The target is a dinitrogenase iron-molybdenum cofactor biosynthesis domain-containing protein from Christensenella.

Target sequence: MKIAVASEEKNVSGHFGHCSNFNIFTTEGKSITSSENVVSPGHDHNLIEFLADRGVNVIISGGMGAGAREKFDAKGIEIVTGAQGVAKDAAQAFLDGSLVSDDSVCCRHEHAHECHEK

Starting minibinder: SVDYQDVRDYLKSIPGITEEDVEFVTEYDVQIDGWRNKGLSDEEIYRKAYDIIVDVVRKRENQ

In silico complex, binder last:
């Protein structure tokens, strides 16, 4: 599968929409078999289609706007937010099952606290 | 409390900002619920949206 990480050079970007580049990792099982750095086409482009056309299955970033989330969901692309640090390490953590989206964690507390109250 | 329409209205009020820039930023980068869940105040949410759209405009003008 392919995992794209919204990036600034080799590090996870805090922003999906205006990140500088995407680090795209091709994976087999829990192993990254190759990587590619792709300069972001910029804000006047459909970034979701750009990544979907490249065969991306998972998008990782520090954060992502609700509109982008809806478009990725419509494409069946899995979304992970709340990532930070080295882009390759974030992709590996996702493969290992140790990276969980911060929006999902809030709503999936074992005690079921109301995340919207905060 | 601040919602997406409040942010859009605020960003549209800034001189030199186009509706296309506002649409891009609010769609792809504004994270009101995520930022609030991390403890940001309404003022901090406006500030982050402003910083993002200024950066988006700067990148567009440098193309």
């Amino acid at each position: 599968m392919k995992i794209a990480v919204a990036s600034e050079e080799k590090n996870v970007s805090g922003h999906f929409g205006h990140c500088s580049n995407f680090n795209i990792f091709t994976t087999e099982g829990k192993s990254i078999t190759s990587s590619e750095n792709v300069v972001s086409p910029g804000h006047d482009h459909n970034l979701i289609e750009f990544l979907a056309d490249r065969g991306v299955n998972v998008i990782i970033s520090g954060g992502m706007g609700a509109g982008a989330r809806e478009k990725f969901d419509a494409k069946g692309i899995e979304i992970v937010t709340g990532a930070q640090g080295v882009a390759k390490d974030a992709a590996q953590a996702f493969l290992d099952g140790s990276l969980v989206s911060d929006d999902s964690v809030c709503c999936r507390h074992e005690h079921a606290h109301e995340c919207h109250e905060k | 409390s601040v919602d997406y329409q409040d942010v859009r209205d605020y960003l549209k009020s800034i001189p030199g900002i186009t509706e296309e820039d506002v649409e891009f930023v609010t769609e792809y980068d504004v994270q009101i619920d995520g930022w609030r869940n991390k403890g940001l105040s309404d003022e901090e949410i406006y500030r982050k949206a402003y910083d993002i759209i200024v950066d988006v405009v700067r990148k567009r003008e440098n193309q």

All structures and effects described here come from computation, not from experiment.

Q: The binder's Asp29, in helix 2, hydrogen-bonds to the backbone of target Gly17 and His18 and to the His18 side chain. What does Asp29Glu do?

A: The predicted effect is negative, and the starting design remains the template, the design on which the next mutant is built. No reliable binding mode emerges. Perhaps the extra methylene carries the carboxylate past its backbone partners.

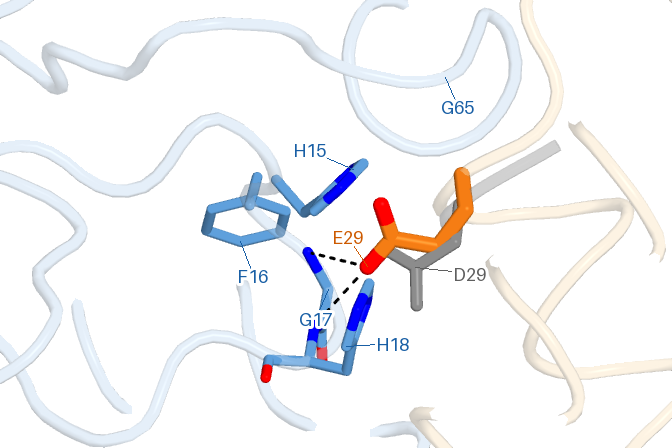
Asp29Glu, with the old side chain in gray, the new one in orange, and target residues including Gly17 and His18 in blue. These views use one predicted model apiece and draw its polar contacts as dashes; some don't hold up in repeat predictions, and the text doesn't count them.

Q: Binder Phe24 lies against target Gly17 and His43, Gln31 against target Gly63 and Met64, and Asp55 and Val56 against target His18. How does Phe24Lys/Gln31Asn/Asp55Leu/Val56Tyr fare?

A: The calculation strongly favors it, and it becomes the template. Lys24 runs along target His43 and Asp44 and hydrogen-bonds to the His45 backbone, as binder Tyr28 now does too. Leu55 rests on target His18, Tyr56 spans target Gly17, His18 and His43, and Asn31 only grazes the surface. This mutant alone cannot show which substitution matters.

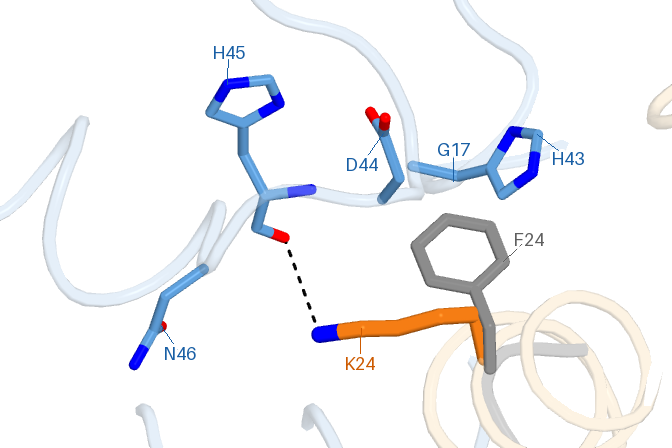
Phe24Lys with target Gly17, His43, Asp44 and His45.

Q: What if Tyr56Val restores the original helix 4 residue, removing the ring that spans target Gly17, His18 and His43?

A: The predicted effect is about neutral, and the template keeps Tyr56. Valine still reaches both target histidines, so the ring seems dispensable in this setting.

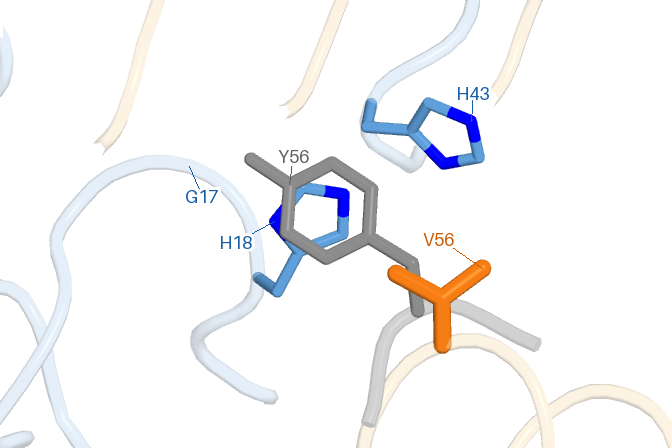
Tyr56Val with target Gly17, His18 and His43.

Q: And Lys24Phe, which reverts the binder residue touching target His43, Asp44 and His45?

A: This mutant is disfavored. Phenylalanine meets target Gly17, His43 and Leu47 but gives up Asp44 and His45, while binder Tyr28 loses touch with target His43. A flexible, positive side chain probably suits this polar loop and its aspartate better than a ring does.

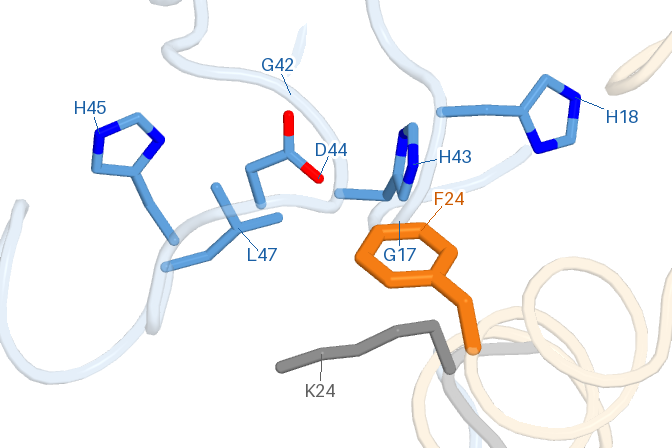
Lys24Phe with target Gly17, His43, Asp44, His45 and Leu47.

Q: Binder Ile52, in helix 4, leans on target His15. What comes of Ile52Tyr?

A: The calculation disfavors it. Tyrosine touches the same histidine and adds no partner, while binder Asp29 loses contact with target His15 and the His18 backbone. The larger ring may be crowding that part of the interface.

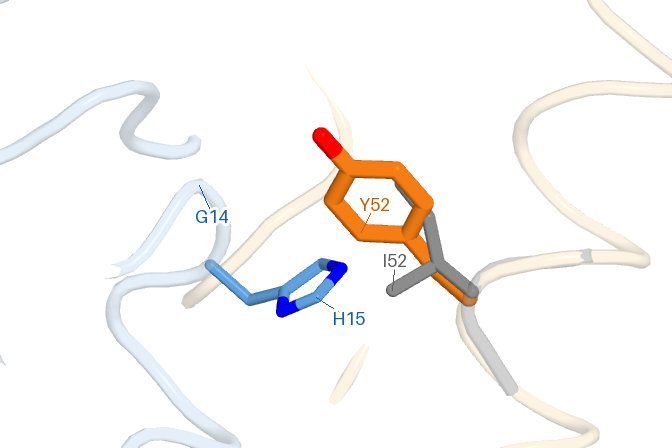
Ile52Tyr with target Gly14 and His15.

Q: Binder Glu20 just brushes target Asp44. Binder Tyr28 nestles among target Phe16, Gly17, His43, Leu47 and Ile48, hydrogen-bonding to the His45 and Leu47 backbone. What happens with Glu20Arg/Tyr28Val?

A: The predicted effect is strongly negative, and the binder cannot be placed with confidence. Valine has neither tyrosine's reach nor its hydroxyl, a plausible cause, although Arg20 may contribute.

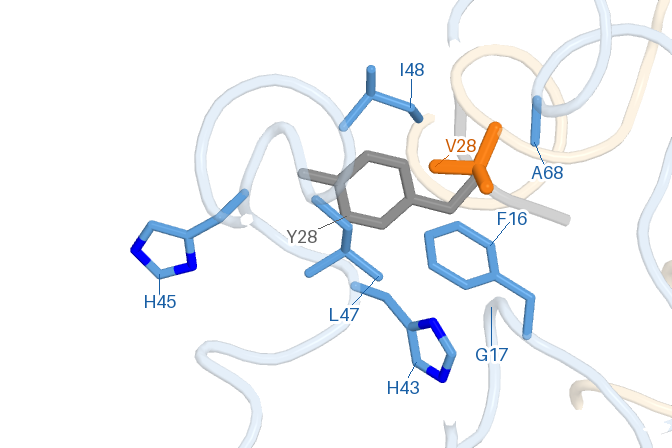
Tyr28Val with target Phe16, His43, His45, Leu47 and Ile48.

Q: Binder Glu27 forms a salt bridge with target Lys71, and it and Val30 make backbone hydrogen bonds to the target's Ala66 to Ala68 stretch. Binder Tyr56 and Lys59 both touch target His18. How about Glu27Lys/Val30Tyr/Tyr56Ile/Lys59Glu?

A: It is heavily disfavored and yields no dependable complex. Lys27 would put a positive charge beside target Lys71, but that likely repulsion cannot be separated from the other substitutions.

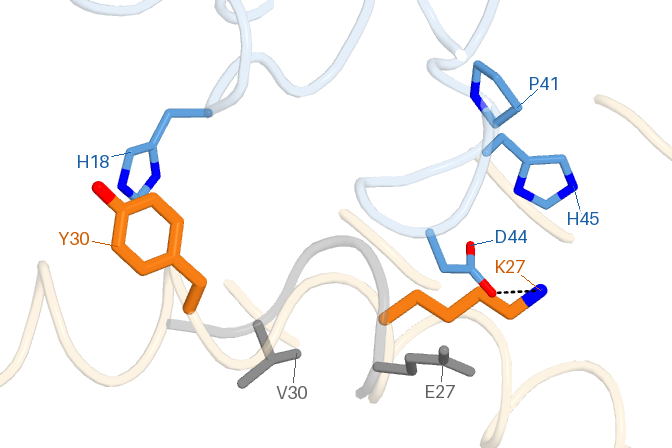
Glu27Lys and Val30Tyr, with the old binder laid onto the new pose, and target His18, Pro41, Asp44 and His45.

Q: Binder Val30 sits in a loop, bonded through its backbone to target Ala66, while binder Leu55, Tyr56 and Lys59 surround target His18. What does Val30Leu/Leu55Glu/Tyr56Ala/Lys59Glu do?

A: The calculation strongly disfavors it. Leu30 keeps the backbone bond, but Glu55 hardly reaches the target, Ala56 retains only target His18, and Glu59 lies near the like-charged target Glu8. Thinner packing and added negative charge may both play a part.

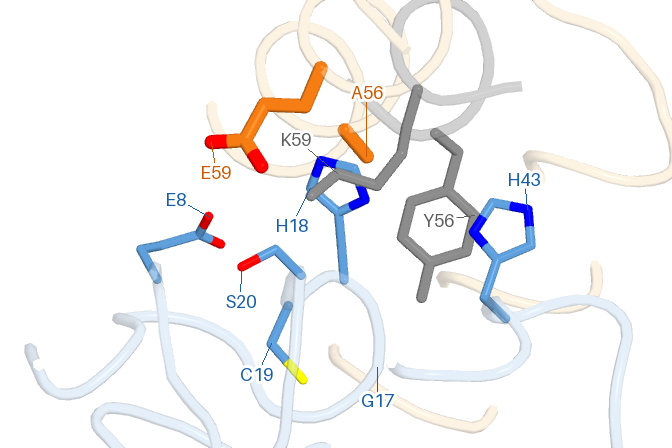
Lys59Glu and Tyr56Ala with target Glu8, Gly17, His18 and His43.

Q: What about Lys59Glu alone, replacing the helix 4 lysine that rests on target His18?

A: The predicted effect is positive, and Glu59 joins the template. It hydrogen-bonds to target His18 and His43, which apparently outweighs binder Asp29 losing its bond to the target His18 backbone. A carboxylate is a good acceptor for histidine NH groups. A useful substitution can thus hide inside disfavored combinations.

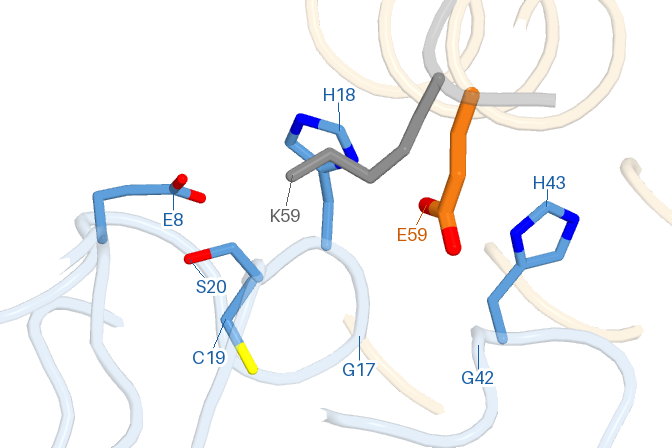
Lys59Glu with target Glu8, His18 and His43.

Q: Binder Lys24 lines the target loop from His43 to His45, and binder Lys38, in helix 3, pairs with target Asp102. How does Lys24Tyr/Lys38Arg compare?

A: It has a large negative predicted effect. Arg38 preserves the salt bridge, whereas Tyr24 leaves target Asp44 and His45 for Gly17. Binder Asp21 and Tyr28 also lose contacts with target His43. The resemblance to Lys24Phe points to the ring, though this pair does not isolate it.

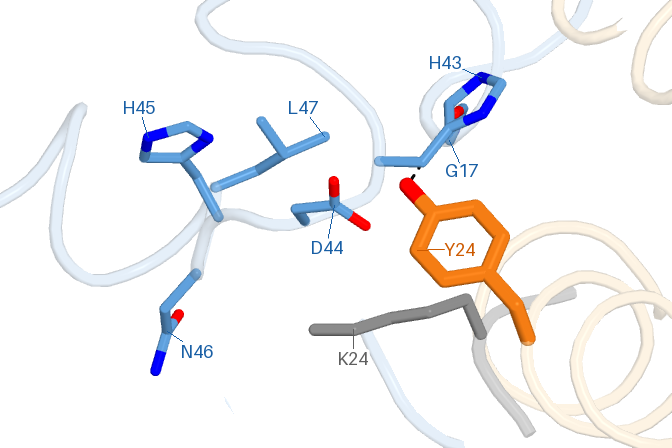
Lys24Tyr with target Gly17, His43, Asp44 and His45.

Q: Binder Tyr28 reaches target Phe16, Leu47 and Ile48, and binder Tyr56 covers target Gly17, His18 and His43. What follows from Tyr28Leu/Tyr56His?

A: This mutant is strongly disfavored. His56 hydrogen-bonds to target His18, but Leu28 loses target Phe16, Leu47 and Ile48, along with tyrosine's side-chain hydrogen bonds. Binder Lys24 also slips off target His43 and Asp44. An underfilled pocket is a likely cause, though His56 may share the blame.

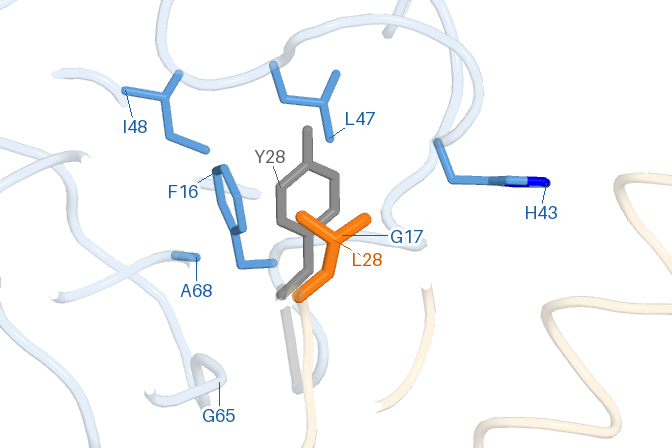
Tyr28Leu with target Phe16, Gly17, His43, Leu47 and Ile48.

Q: What does Tyr28Asn do on its own, at that same pocket beside target Phe16, Leu47 and Ile48?

A: The predicted effect is sharply negative, with no trustworthy pose. Asparagine can form hydrogen bonds but is probably too short to fill the pocket or reach the target backbone at His45 and Leu47. Valine and leucine share that lack of reach.

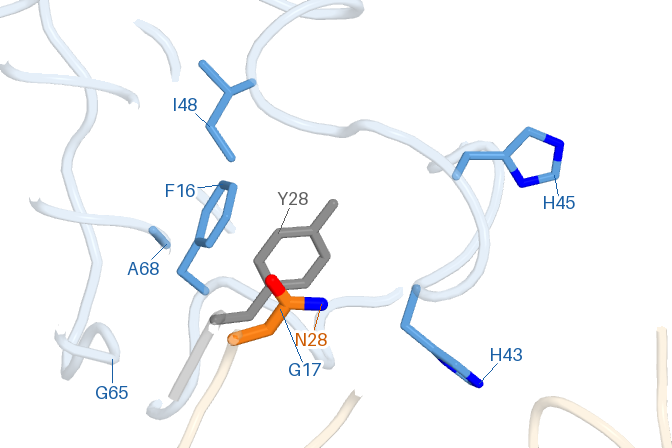
Tyr28Asn with target Phe16, His43, His45 and Ile48.

Q: Binder Tyr56 lies across target Gly17, His18 and His43. How is Tyr56Lys received?

A: The calculation disfavors it by a wide margin and settles on no clear binding mode. A flexible, charged chain may be a poor replacement for a nonpolar surface against these histidines.

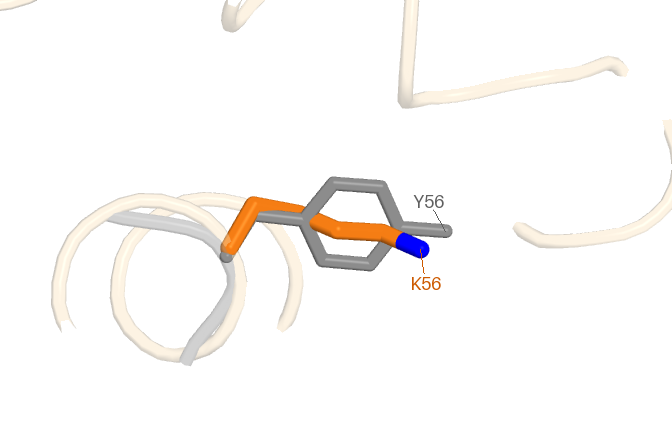
Tyr56Lys, with the old binder laid onto the new pose and no target residue close enough to draw.

Q: Binder Glu20 sits near the like-charged target Asp44, and binder Arg60, in helix 4, has no lasting target contact. What is the effect of Glu20Gly/Arg60Val?

A: It is predicted to be strongly negative, and the binder's placement becomes uncertain. The contacts do not explain this. Glycine and valine are both poorer helix formers than the residues they replace, so the binder's own fold may suffer.

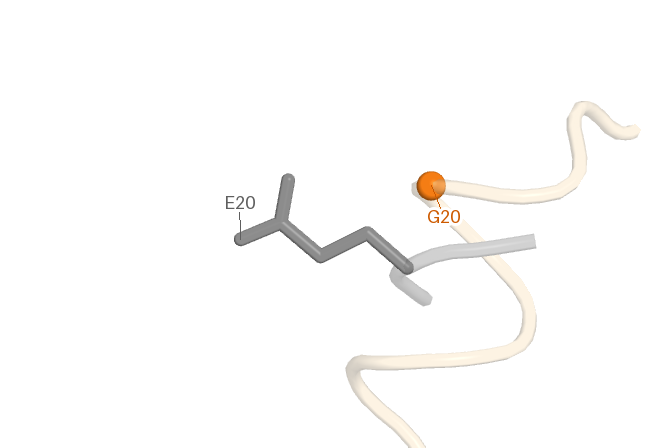
Glu20Gly, with the old binder laid onto the new pose and no target residue within drawing range.

Q: What happens when Tyr56Thr puts a small branched residue in place of the ring touching target Gly17, His18 and His43?

A: The mutant is strongly disfavored. Threonine holds on to target His43 only. The similarly sized valine was tolerated, so polarity may matter more than size, although valine was tried before Glu59 entered the template.

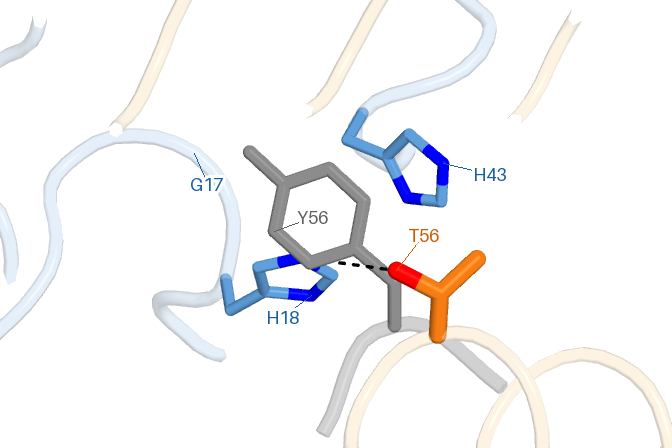
Tyr56Thr with target Gly17, His18 and His43.

Q: In helix 2, binder Glu20 is close to target Asp44, and binder Asp21 hydrogen-bonds to target His43. How does Glu20Asn/Asp21Glu fare?

A: The calculation favors it, and both substitutions enter the template. Asn20 hydrogen-bonds to target Asp44, while Glu21 only skims target His43 and binder Lys24 loses its bond to the target His45 backbone. Trading repulsion for a hydrogen bond is the likeliest gain, but neither substitution was tried alone.

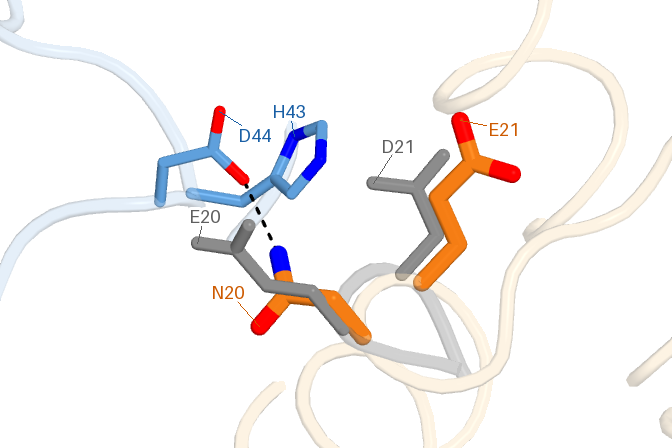
Glu20Asn and Asp21Glu with target His43 and Asp44.

Q: Binder Tyr4 grazes target Ala66, and binder Asn37 has no regular target partner. Binder Lys24 touches target His43 and Asp44, and binder Tyr56 bridges target His18 and His43. What does Tyr4Phe/Lys24Asp/Asn37Asp/Tyr56Leu do?

A: The predicted effect is very negative, with no convincing pose, so the template stands. Asp24 would bring a negative charge back near target Asp44, though any of the substitutions could contribute.

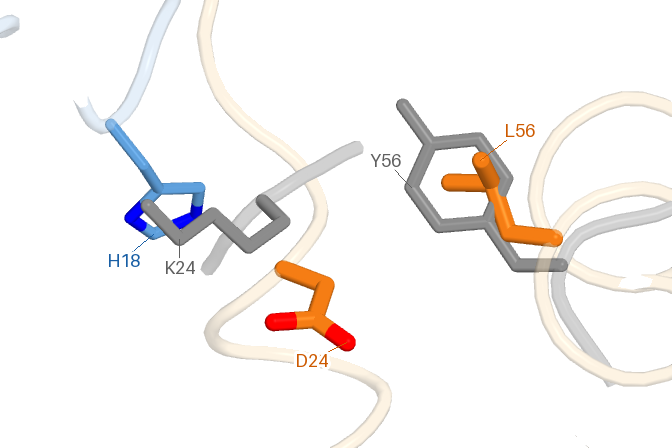
Lys24Asp and Tyr56Leu, with the old binder laid onto the new pose, and target His18.

The best design overall carries Glu20Asn/Asp21Glu/Phe24Lys/Gln31Asn/Asp55Leu/Val56Tyr/Lys59Glu. The calculation strongly favors it over the starting design and models its interface with confidence.

Final sequence: SVDYQDVRDYLKSIPGITENEVEKVTEYDVNIDGWRNKGLSDEEIYRKAYDIIVLYVRERENQ

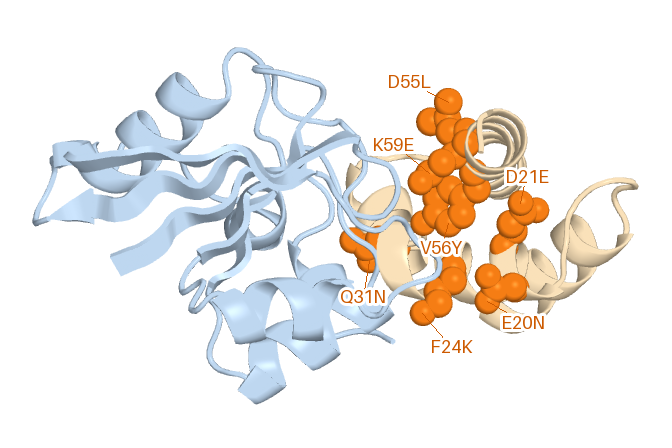
The final complex, with the target in pale blue, the binder in pale orange, and side chains that differ from the start as orange spheres.

Against this target, the predictions favor a binder anchored by Tyr28, with its ring among target Phe16, His43, Leu47 and Ile48 and its hydroxyl reaching the loop backbone. They prefer the short Asp29 beside it, bonded to the backbone of target Phe16 and Gly17. Near target Asp44, they favor lysine at binder position 24 and, less certainly, a neutral hydrogen-bonding residue at 20. The modelled interface also keeps backbone bonds to target Gly65 through Ala68, and salt bridges from binder Glu27 to target Lys71 and from binder Lys38 to target Asp102, though neither bridge was tested alone.

On helix 4, the favored design meets the target's histidines with Ile52, Leu55 and Tyr56 (valine did about as well at 56 in an earlier template), while Glu59 hydrogen-bonds to target His18 and His43. The predictions argue against giving the binder a smaller residue at 28, a longer acid at 29, an aromatic ring at 24 or 52, or lysine or threonine at 56. More tentatively, they discourage like charges facing target Asp44 or Lys71, and poor helix formers even where contacts are sparse.